How can a small helical protein grip a surface where charged side chains crowd around nonpolar ones? Burying carbon is generally favorable, but taking water from a charge is costly unless a partner replaces it. The target posing this problem is an AlpA family transcriptional regulator from Rhodobacterales, and the design is a 75-residue minibinder.

Target: MTALTNSTAIPAEPPKFSPAALVPNALLRTPDVCAVTGMARPTLYEAMAKGIFPRPIKLGEKSSAWGAAEVNMWCAYRLAGKTEDQLKTLVIELTEARKHCA

Starting binder: SSDFNFEKLLEGLFKFLPEDNDEVMIELVEHIRKLKDEGEFTSKNVIKVVKKVAEESGNVEKAKELIEIVKSVFQ

A model of the two together, with the target as the first chain:
Amino acid sequence: MTALTNSTAIPAEPPKFSPAALVPNALLRTPDVCAVTGMARPTLYEAMAKGIFPRPIKLGEKSSAWGAAEVNMWCAYRLAGKTEDQLKTLVIELTEARKHCA
Amino acid sequence: SSDFNFEKLLEGLFKFLPEDNDEVMIELVEHIRKLKDEGEFTSKNVIKVVKKVAEESGNVEKAKELIEIVKSVFQ
């Protein structure tokens, strides 16, 4: 006999509200990402190839963007001196988190 | 050296593919970096990567120009 008391229920019934009120929803293009992170464009692409920076979402066949929150979290990890392995883990977590935004 | 050719190749690709081609550029850098890391960074292998990525992204005309960039770097 299980009551619902032993599960950590996520508030699955929040009122409908603008997604912009939850997390910064700004979508950043490559020039913005380079400016925010301090990475030159080749460095950014190499970081994605190494798995230490998240890949963009596709806005269409020829355009891509990143979430501002993802970029800011990445910058926080860099300021904290995280290792490449920790950055790879962050990238996986950020990419997985995209699936839970509605 | 192979590091020199890699840097020249990226410079040529970035000059030819401006920022509005992010998907193509990301794929190219990823595959070319893998070739370098695996000790397979040759003109022929890079050309194969360029052709594959350009065709998969529907950029067949760009494939010809990208191949010329690769040839100029490796010569």

Every structure here is predicted, and every outcome reflects a computed interface score, not a measurement. Each trial modifies the current lead, which changes only when outperformed.

Q: What do E19D, in a binder loop, and I26T, in helix 2, do together?

A: The pair underperforms in silico. Neither this variant nor the starting design is placed reliably on the target, so contacts cannot say why.

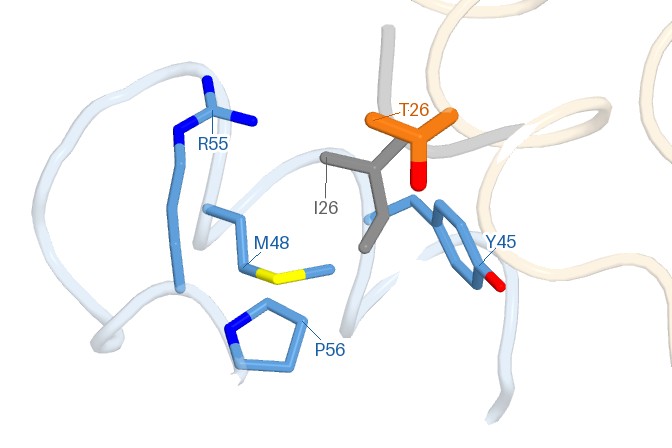
I26T near target Tyr45 and Met48, with the old side chain gray, the new one orange and target residues blue. These views use one predicted model apiece and draw its polar contacts as dashes; some don't hold up in repeat predictions, and the text doesn't count them.

Q: What about M25L/N59K, in helix 2 and a loop?

A: The score is essentially unchanged. Leu25 lies against target Tyr45 and Lys59 finds no lasting partner. The starting design remains the current lead.

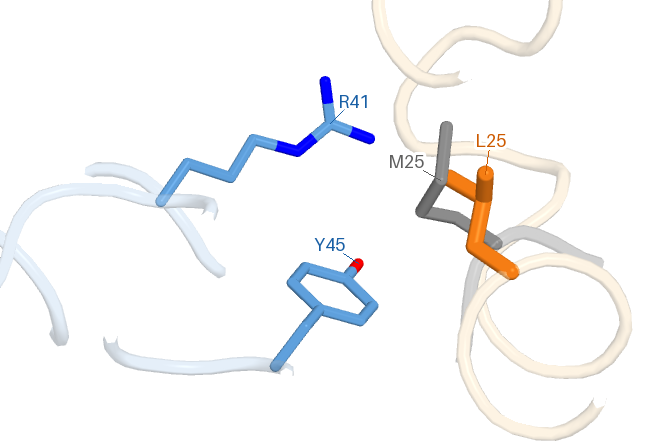
M25L with target Arg41 and Tyr45.

Q: How does F14V/P18G, in helix 1 and the following loop, fare?

A: Predicted affinity rises sharply, and both substitutions are kept. Where the placement was uncertain, Val14 now nestles against target Arg41, Pro42 and Tyr45, and the Gly18 backbone hydrogen-bonds to Arg41. A smaller side chain and a freer loop may let the binder settle, though their contributions cannot be separated.

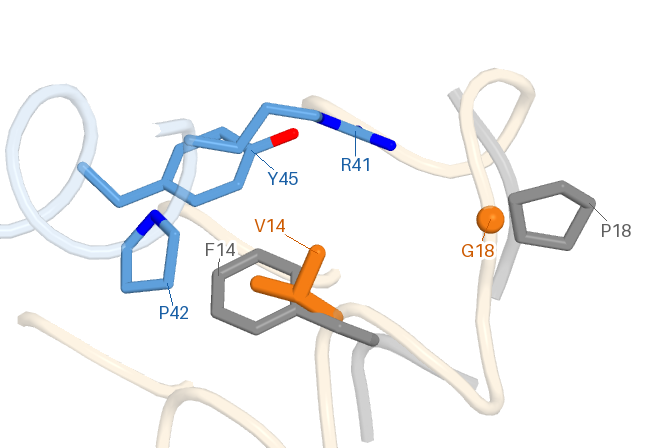
F14V/P18G beside target Arg41, Pro42 and Tyr45.

Q: What follows from E7R/D37E, in helices 1 and 2?

A: The modelled interface improves, giving a new current lead. Glu7 had no stable partner, whereas Arg7 hydrogen-bonds to target Thr43. Binder position 37 stays out of contact, so the arginine is the likelier cause.

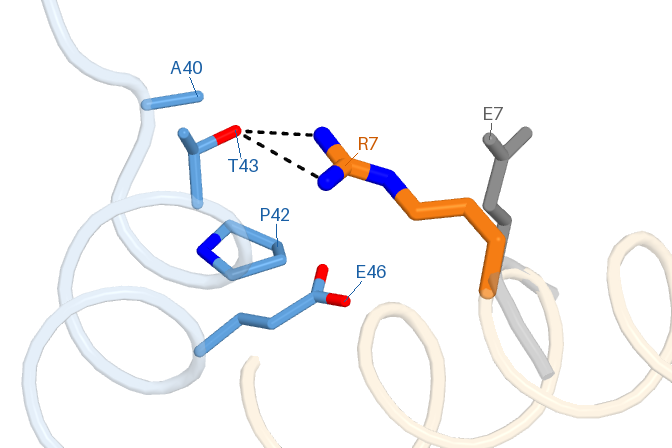
E7R with target Pro42, Thr43 and Glu46.

Q: And L10F/M25Q, in the same two helices?

A: It is far inferior by the score. Phe10 presses on target Pro42, which leucine only grazed, and Gln25 still meets target Tyr45. Binder Asp22 loses its packing on that ring, although Arg33 gains a salt bridge to target Glu46. Either added bulk or a polar amide in place of methionine could be responsible.

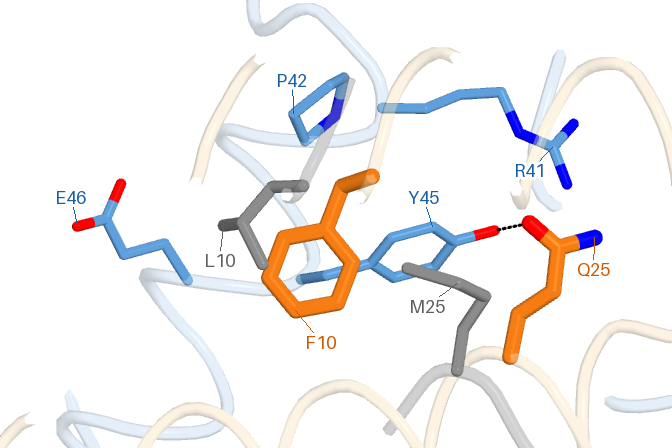
L10F/M25Q near target Pro42, Tyr45 and Glu46.

Q: What happens with R7H/V14P/D22W/E23I, also in those helices?

A: Predicted affinity falls steeply. His7 drops the hydrogen bond to target Thr43, and Pro14 retains only Tyr45 of valine's partners. Binder positions 22 and 23 give up salt bridges to target Arg41 and Lys58. New contacts, including Trp22 against target Arg55, Pro56 and Ser64, do not compensate. Proline, lacking a backbone NH, may also distort helix 1.

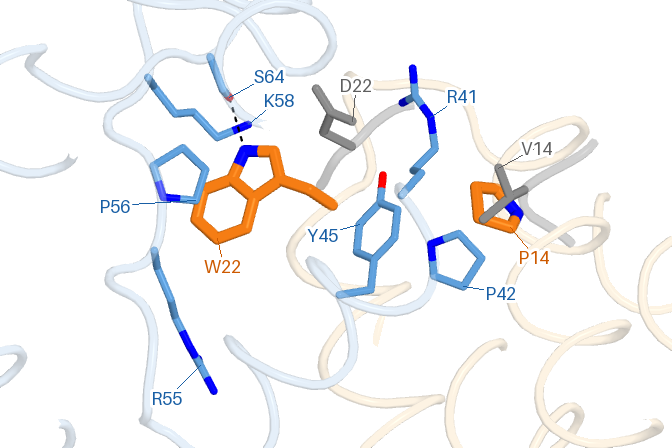
V14P/D22W among target Arg41, Tyr45, Pro56 and Ser64.

Q: How does E11M/D22T compare?

A: It underperforms in silico. Position 11, in helix 1, only brushes target Pro42 either way. Thr22 rests on target Tyr45 and Pro56 but lacks aspartate's salt bridge to Arg41 and hydrogen bonds to Thr30 and Tyr45. It may bury too little surface to repay that loss.

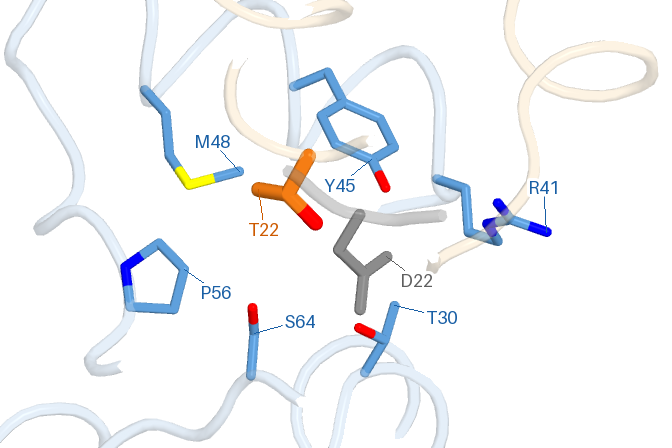
D22T with target Thr30, Arg41, Tyr45 and Pro56.

Q: What is the effect of E19S/E23N/M25L?

A: The modelled interface deteriorates. Binder position 19 remains peripheral, and Leu25 keeps methionine's contact with target Tyr45. Asn23 hydrogen-bonds to target Ser64 but, being neutral, forfeits the salt bridge to Lys58, a plausible source of the decline.

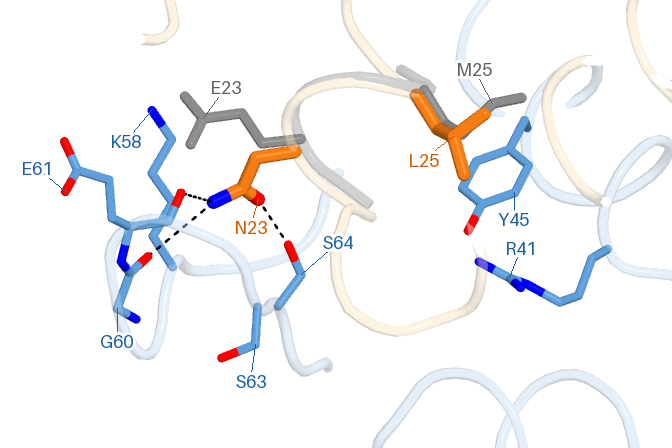
E23N/M25L near target Tyr45, Lys58 and Ser64.

Q: Does E19A/E30N, in the loop and helix 2, move the score?

A: Hardly, and the current lead stays. Ala19 is still at the margin. Asn30 keeps contact with target Ala49 but loses the salt bridge to Arg55, while binder Arg33 gains a hydrogen bond to the Ala49 backbone. The bridge seems dispensable or compensated.

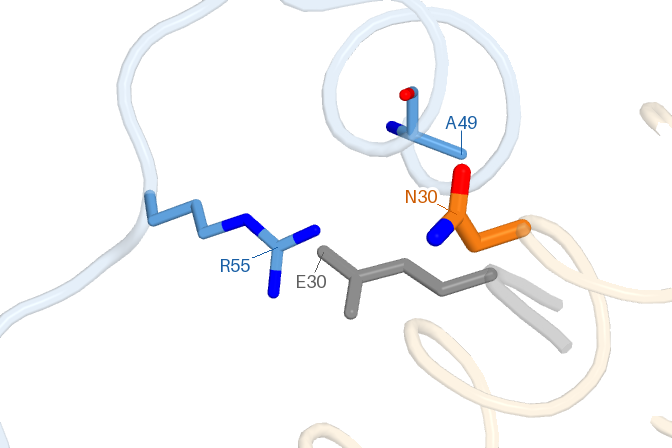
E30N beside target Ala49 and Arg55.

Q: What comes of F6Y/D20E/D22W/R33I, running from helix 1 into helix 2?

A: It outperforms the current lead in silico and replaces it. The Tyr6 hydroxyl adds a hydrogen bond to target Glu46, the longer Glu20 lies more fully against target Lys62, and Ile33 preserves contact with target Lys50. Trp22 trades aspartate's polar bonds for packing across target Tyr45, Pro56 and Ser64. Binder Glu19 engages target Arg29 and Thr30 as Gly18 releases Arg41. Tryptophan is evidently acceptable in this company, but no substitution earns sole credit.

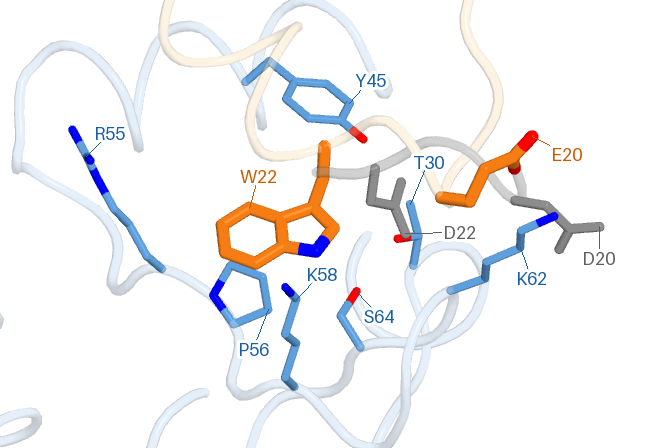
D20E/D22W with target Tyr45, Pro56, Lys62 and Ser64.

Q: Where does E11D/I26Y/E30D leave the design?

A: Far inferior by the score. Ile26 touched target Tyr45, Met48, Ala49 and Arg55; Tyr26 hydrogen-bonds to Arg55 but leaves Tyr45. Asp11 stays marginal, and Asp30 loses the bridge to Arg55. Since that bridge was shed harmlessly before, a poorly fitting ring at position 26 is the stronger suspect.

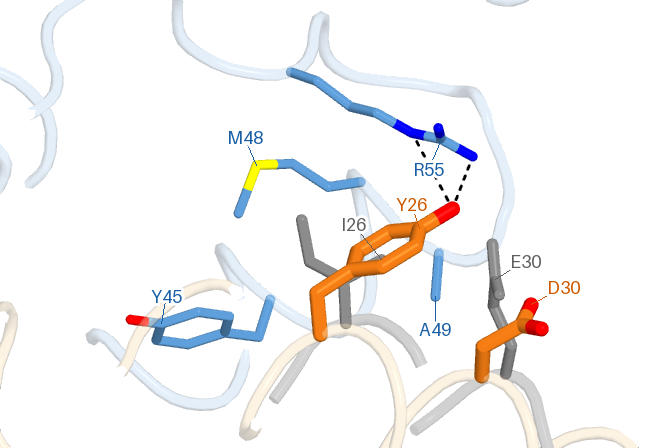
I26Y/E30D among target Tyr45, Met48, Ala49 and Arg55.

Q: What if helix 1 takes Y6L/R7Q/L10V?

A: Predicted affinity falls. In the current lead, target Glu46 receives a hydrogen bond from Tyr6 and now a salt bridge from Arg7; Leu6 and Gln7 merely skim it. Val10 picks up target Pro42 as Val14 loses it. Depriving the carboxylate of its partners probably matters.

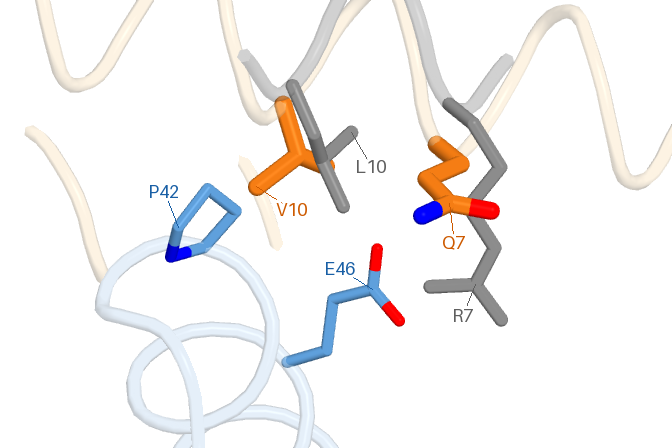
R7Q/L10V near target Pro42 and Glu46.

Q: How about two glutamines, L10Q/E23Q?

A: The modelled interface deteriorates badly. Gln10 loses leucine's packing on target Glu46, and binder Arg7 loses its bridge there too. Gln23 lets go of target Lys58. Leucine may help position the neighboring charge pair, but both helices have changed at once.

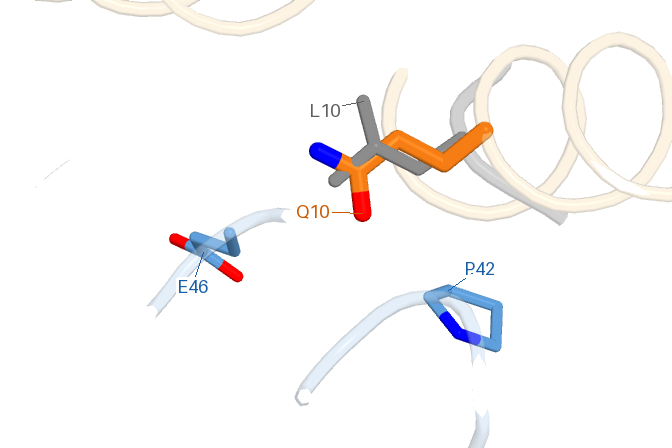
L10Q with target Pro42 and Glu46.

Q: What does V29I/A54T/A63V, in helices 2, 3 and 4, bring?

A: It is superior by the score, and all three substitutions carry forward. Val29 touched target Ala49; isoleucine, one carbon larger, also reaches Tyr45. That may explain the gain, despite binder Glu19 losing its bridge to target Arg29. Thr54 and Val63 make no lasting target contact, though they could act through the fold.

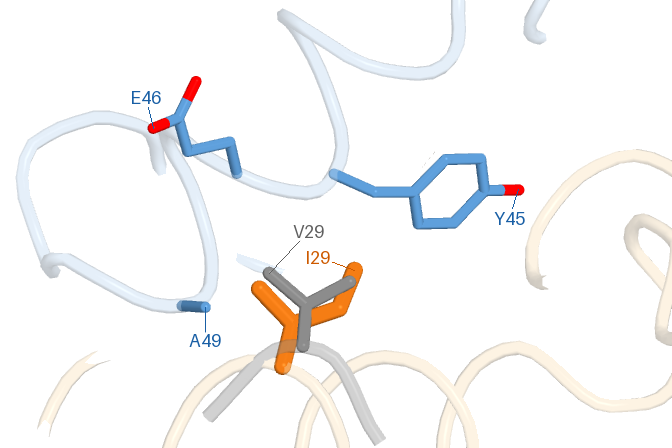
V29I beside target Tyr45, Glu46 and Ala49.

Q: How does the design respond to E11D/E19R/E20D/I33Q?

A: It underperforms heavily in silico. Arg19 lies along target Thr30, Pro31 and Arg41 without glutamate's hydrogen bond, bringing like charges close. Gln33 loosens from target Lys50, and binder Ile26 loses target Tyr45 and Arg55. Both aspartates keep their predecessors' contacts, which points tentatively to positions 19 and 33.

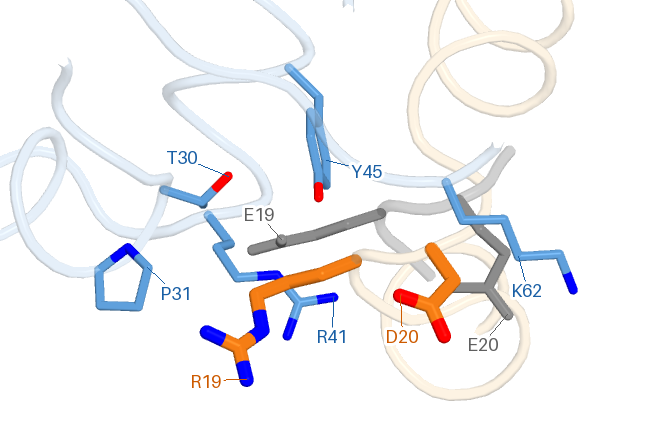
E19R/E20D near target Thr30, Pro31, Arg41 and Lys62.

Q: And the nonpolar set Y6F/L10A/I26M?

A: A large fall in predicted affinity follows. Phe6 has no hydroxyl to offer target Glu46, Ala10 no longer reaches that residue, and Met26 loses target Arg55. Nonpolar character alone appears insufficient, though the three losses cannot be ranked.

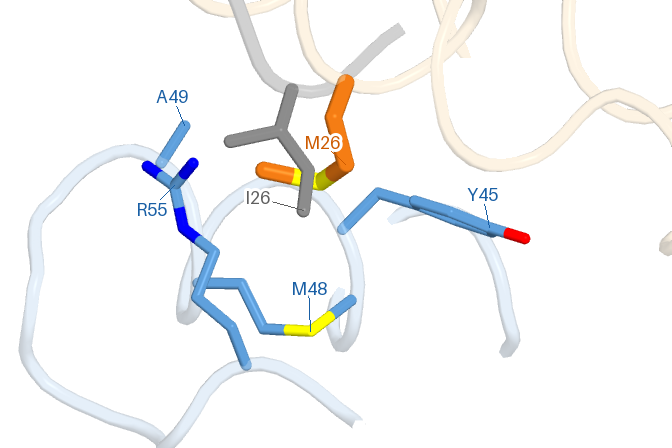
I26M with target Tyr45, Met48, Ala49 and Arg55.

Q: What results from E30A/E38S/S72R, in helices 2 and 4?

A: The score holds level, and nothing is adopted. Ala30 gives up the bridge to target Arg55, while binder positions 38 and 72 stay off the interface. Binder Glu19 regains target Arg29 and Ile26 slips from target Tyr45, changes that may offset each other.

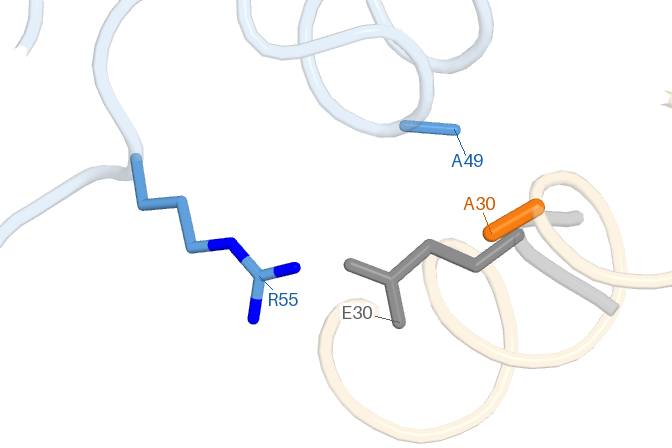
E30A near target Ala49 and Arg55.

Q: What about E30A/I32V, both in helix 2?

A: Predicted affinity is about the same, so the current lead stands. Ala30 only grazes target Ala49, binder position 32 has no target partner, and Glu20 leaves target Lys62. Once more, the bridge to Arg55 looks optional.

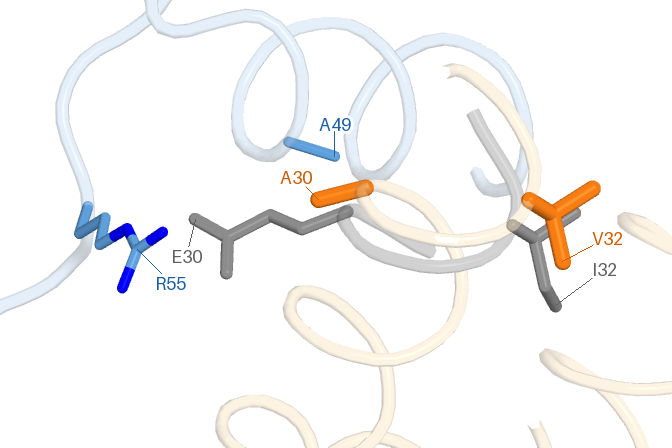
E30A/I32V with target Ala49 and Arg55.

Q: How does W22D/M25L/E30A/K62L, in helices 2 and 4, turn out?

A: It roughly ties in silico and is not kept. Asp22 exchanges tryptophan's contact with target Pro56 for hydrogen bonds to Tyr45 and Ser64, while the backbones of binder Val14 and Leu17 bond to target Arg41. Leu25 and Ala30 still meet target Tyr45 and Ala49 respectively, and Leu62 stays clear. Position 22 seems to admit both polar and aromatic solutions.

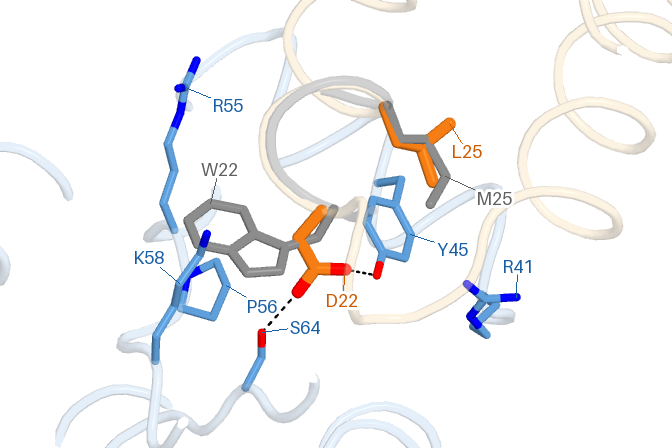
W22D/M25L among target Arg41, Tyr45, Pro56 and Ser64.

The best design overall comes from the V29I/A54T/A63V trial. It carries F6Y/E7R/F14V/P18G/D20E/D22W/V29I/R33I/D37E/A54T/A63V, has a confidently predicted interface, and is far superior to the start by the score.

Final binder: SSDFNYRKLLEGLVKFLGEENWEVMIELIEHIIKLKEEGEFTSKNVIKVVKKVTEESGNVEKVKELIEIVKSVFQ

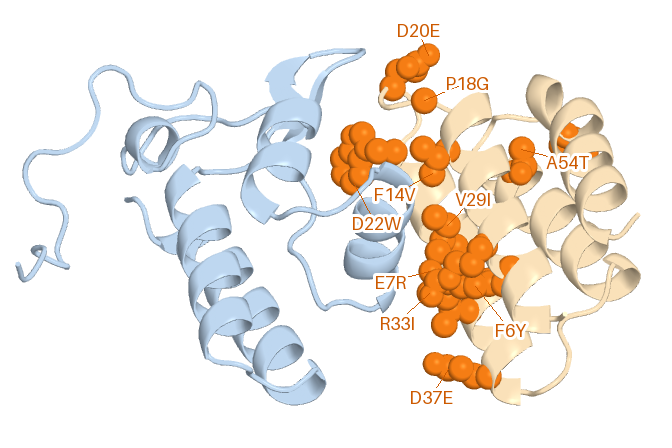
The final complex, with the target pale blue, the binder pale orange and side chains that differ from the start as orange spheres.

The predictions favor a fitted nonpolar cover over target Tyr45 and its neighbors, supplied by binder Val14, Met25, Ile26 and Ile29, with tryptophan or a hydrogen-bonding aspartate at position 22. Val14 arrives with the flexible Gly18 in the largest gain. Around this core, they favor a hydroxyl at position 6, a positive charge at 7 and leucine at 10 to meet target Glu46, and a carboxylate at 23 for target Lys58. Binder Glu19, Glu20 and Ile33 line the rim, position 30 can do without its charge, and 25 tolerates leucine.

The models disfavor designs that replace Leu10 or Ile26, neutralize Glu23, put proline at 14 or arginine at 19, or place glutamine at 25 or 33. Each of these is tried alongside other substitutions, so the warnings that recur, at positions 10, 23 and 26, deserve the most weight.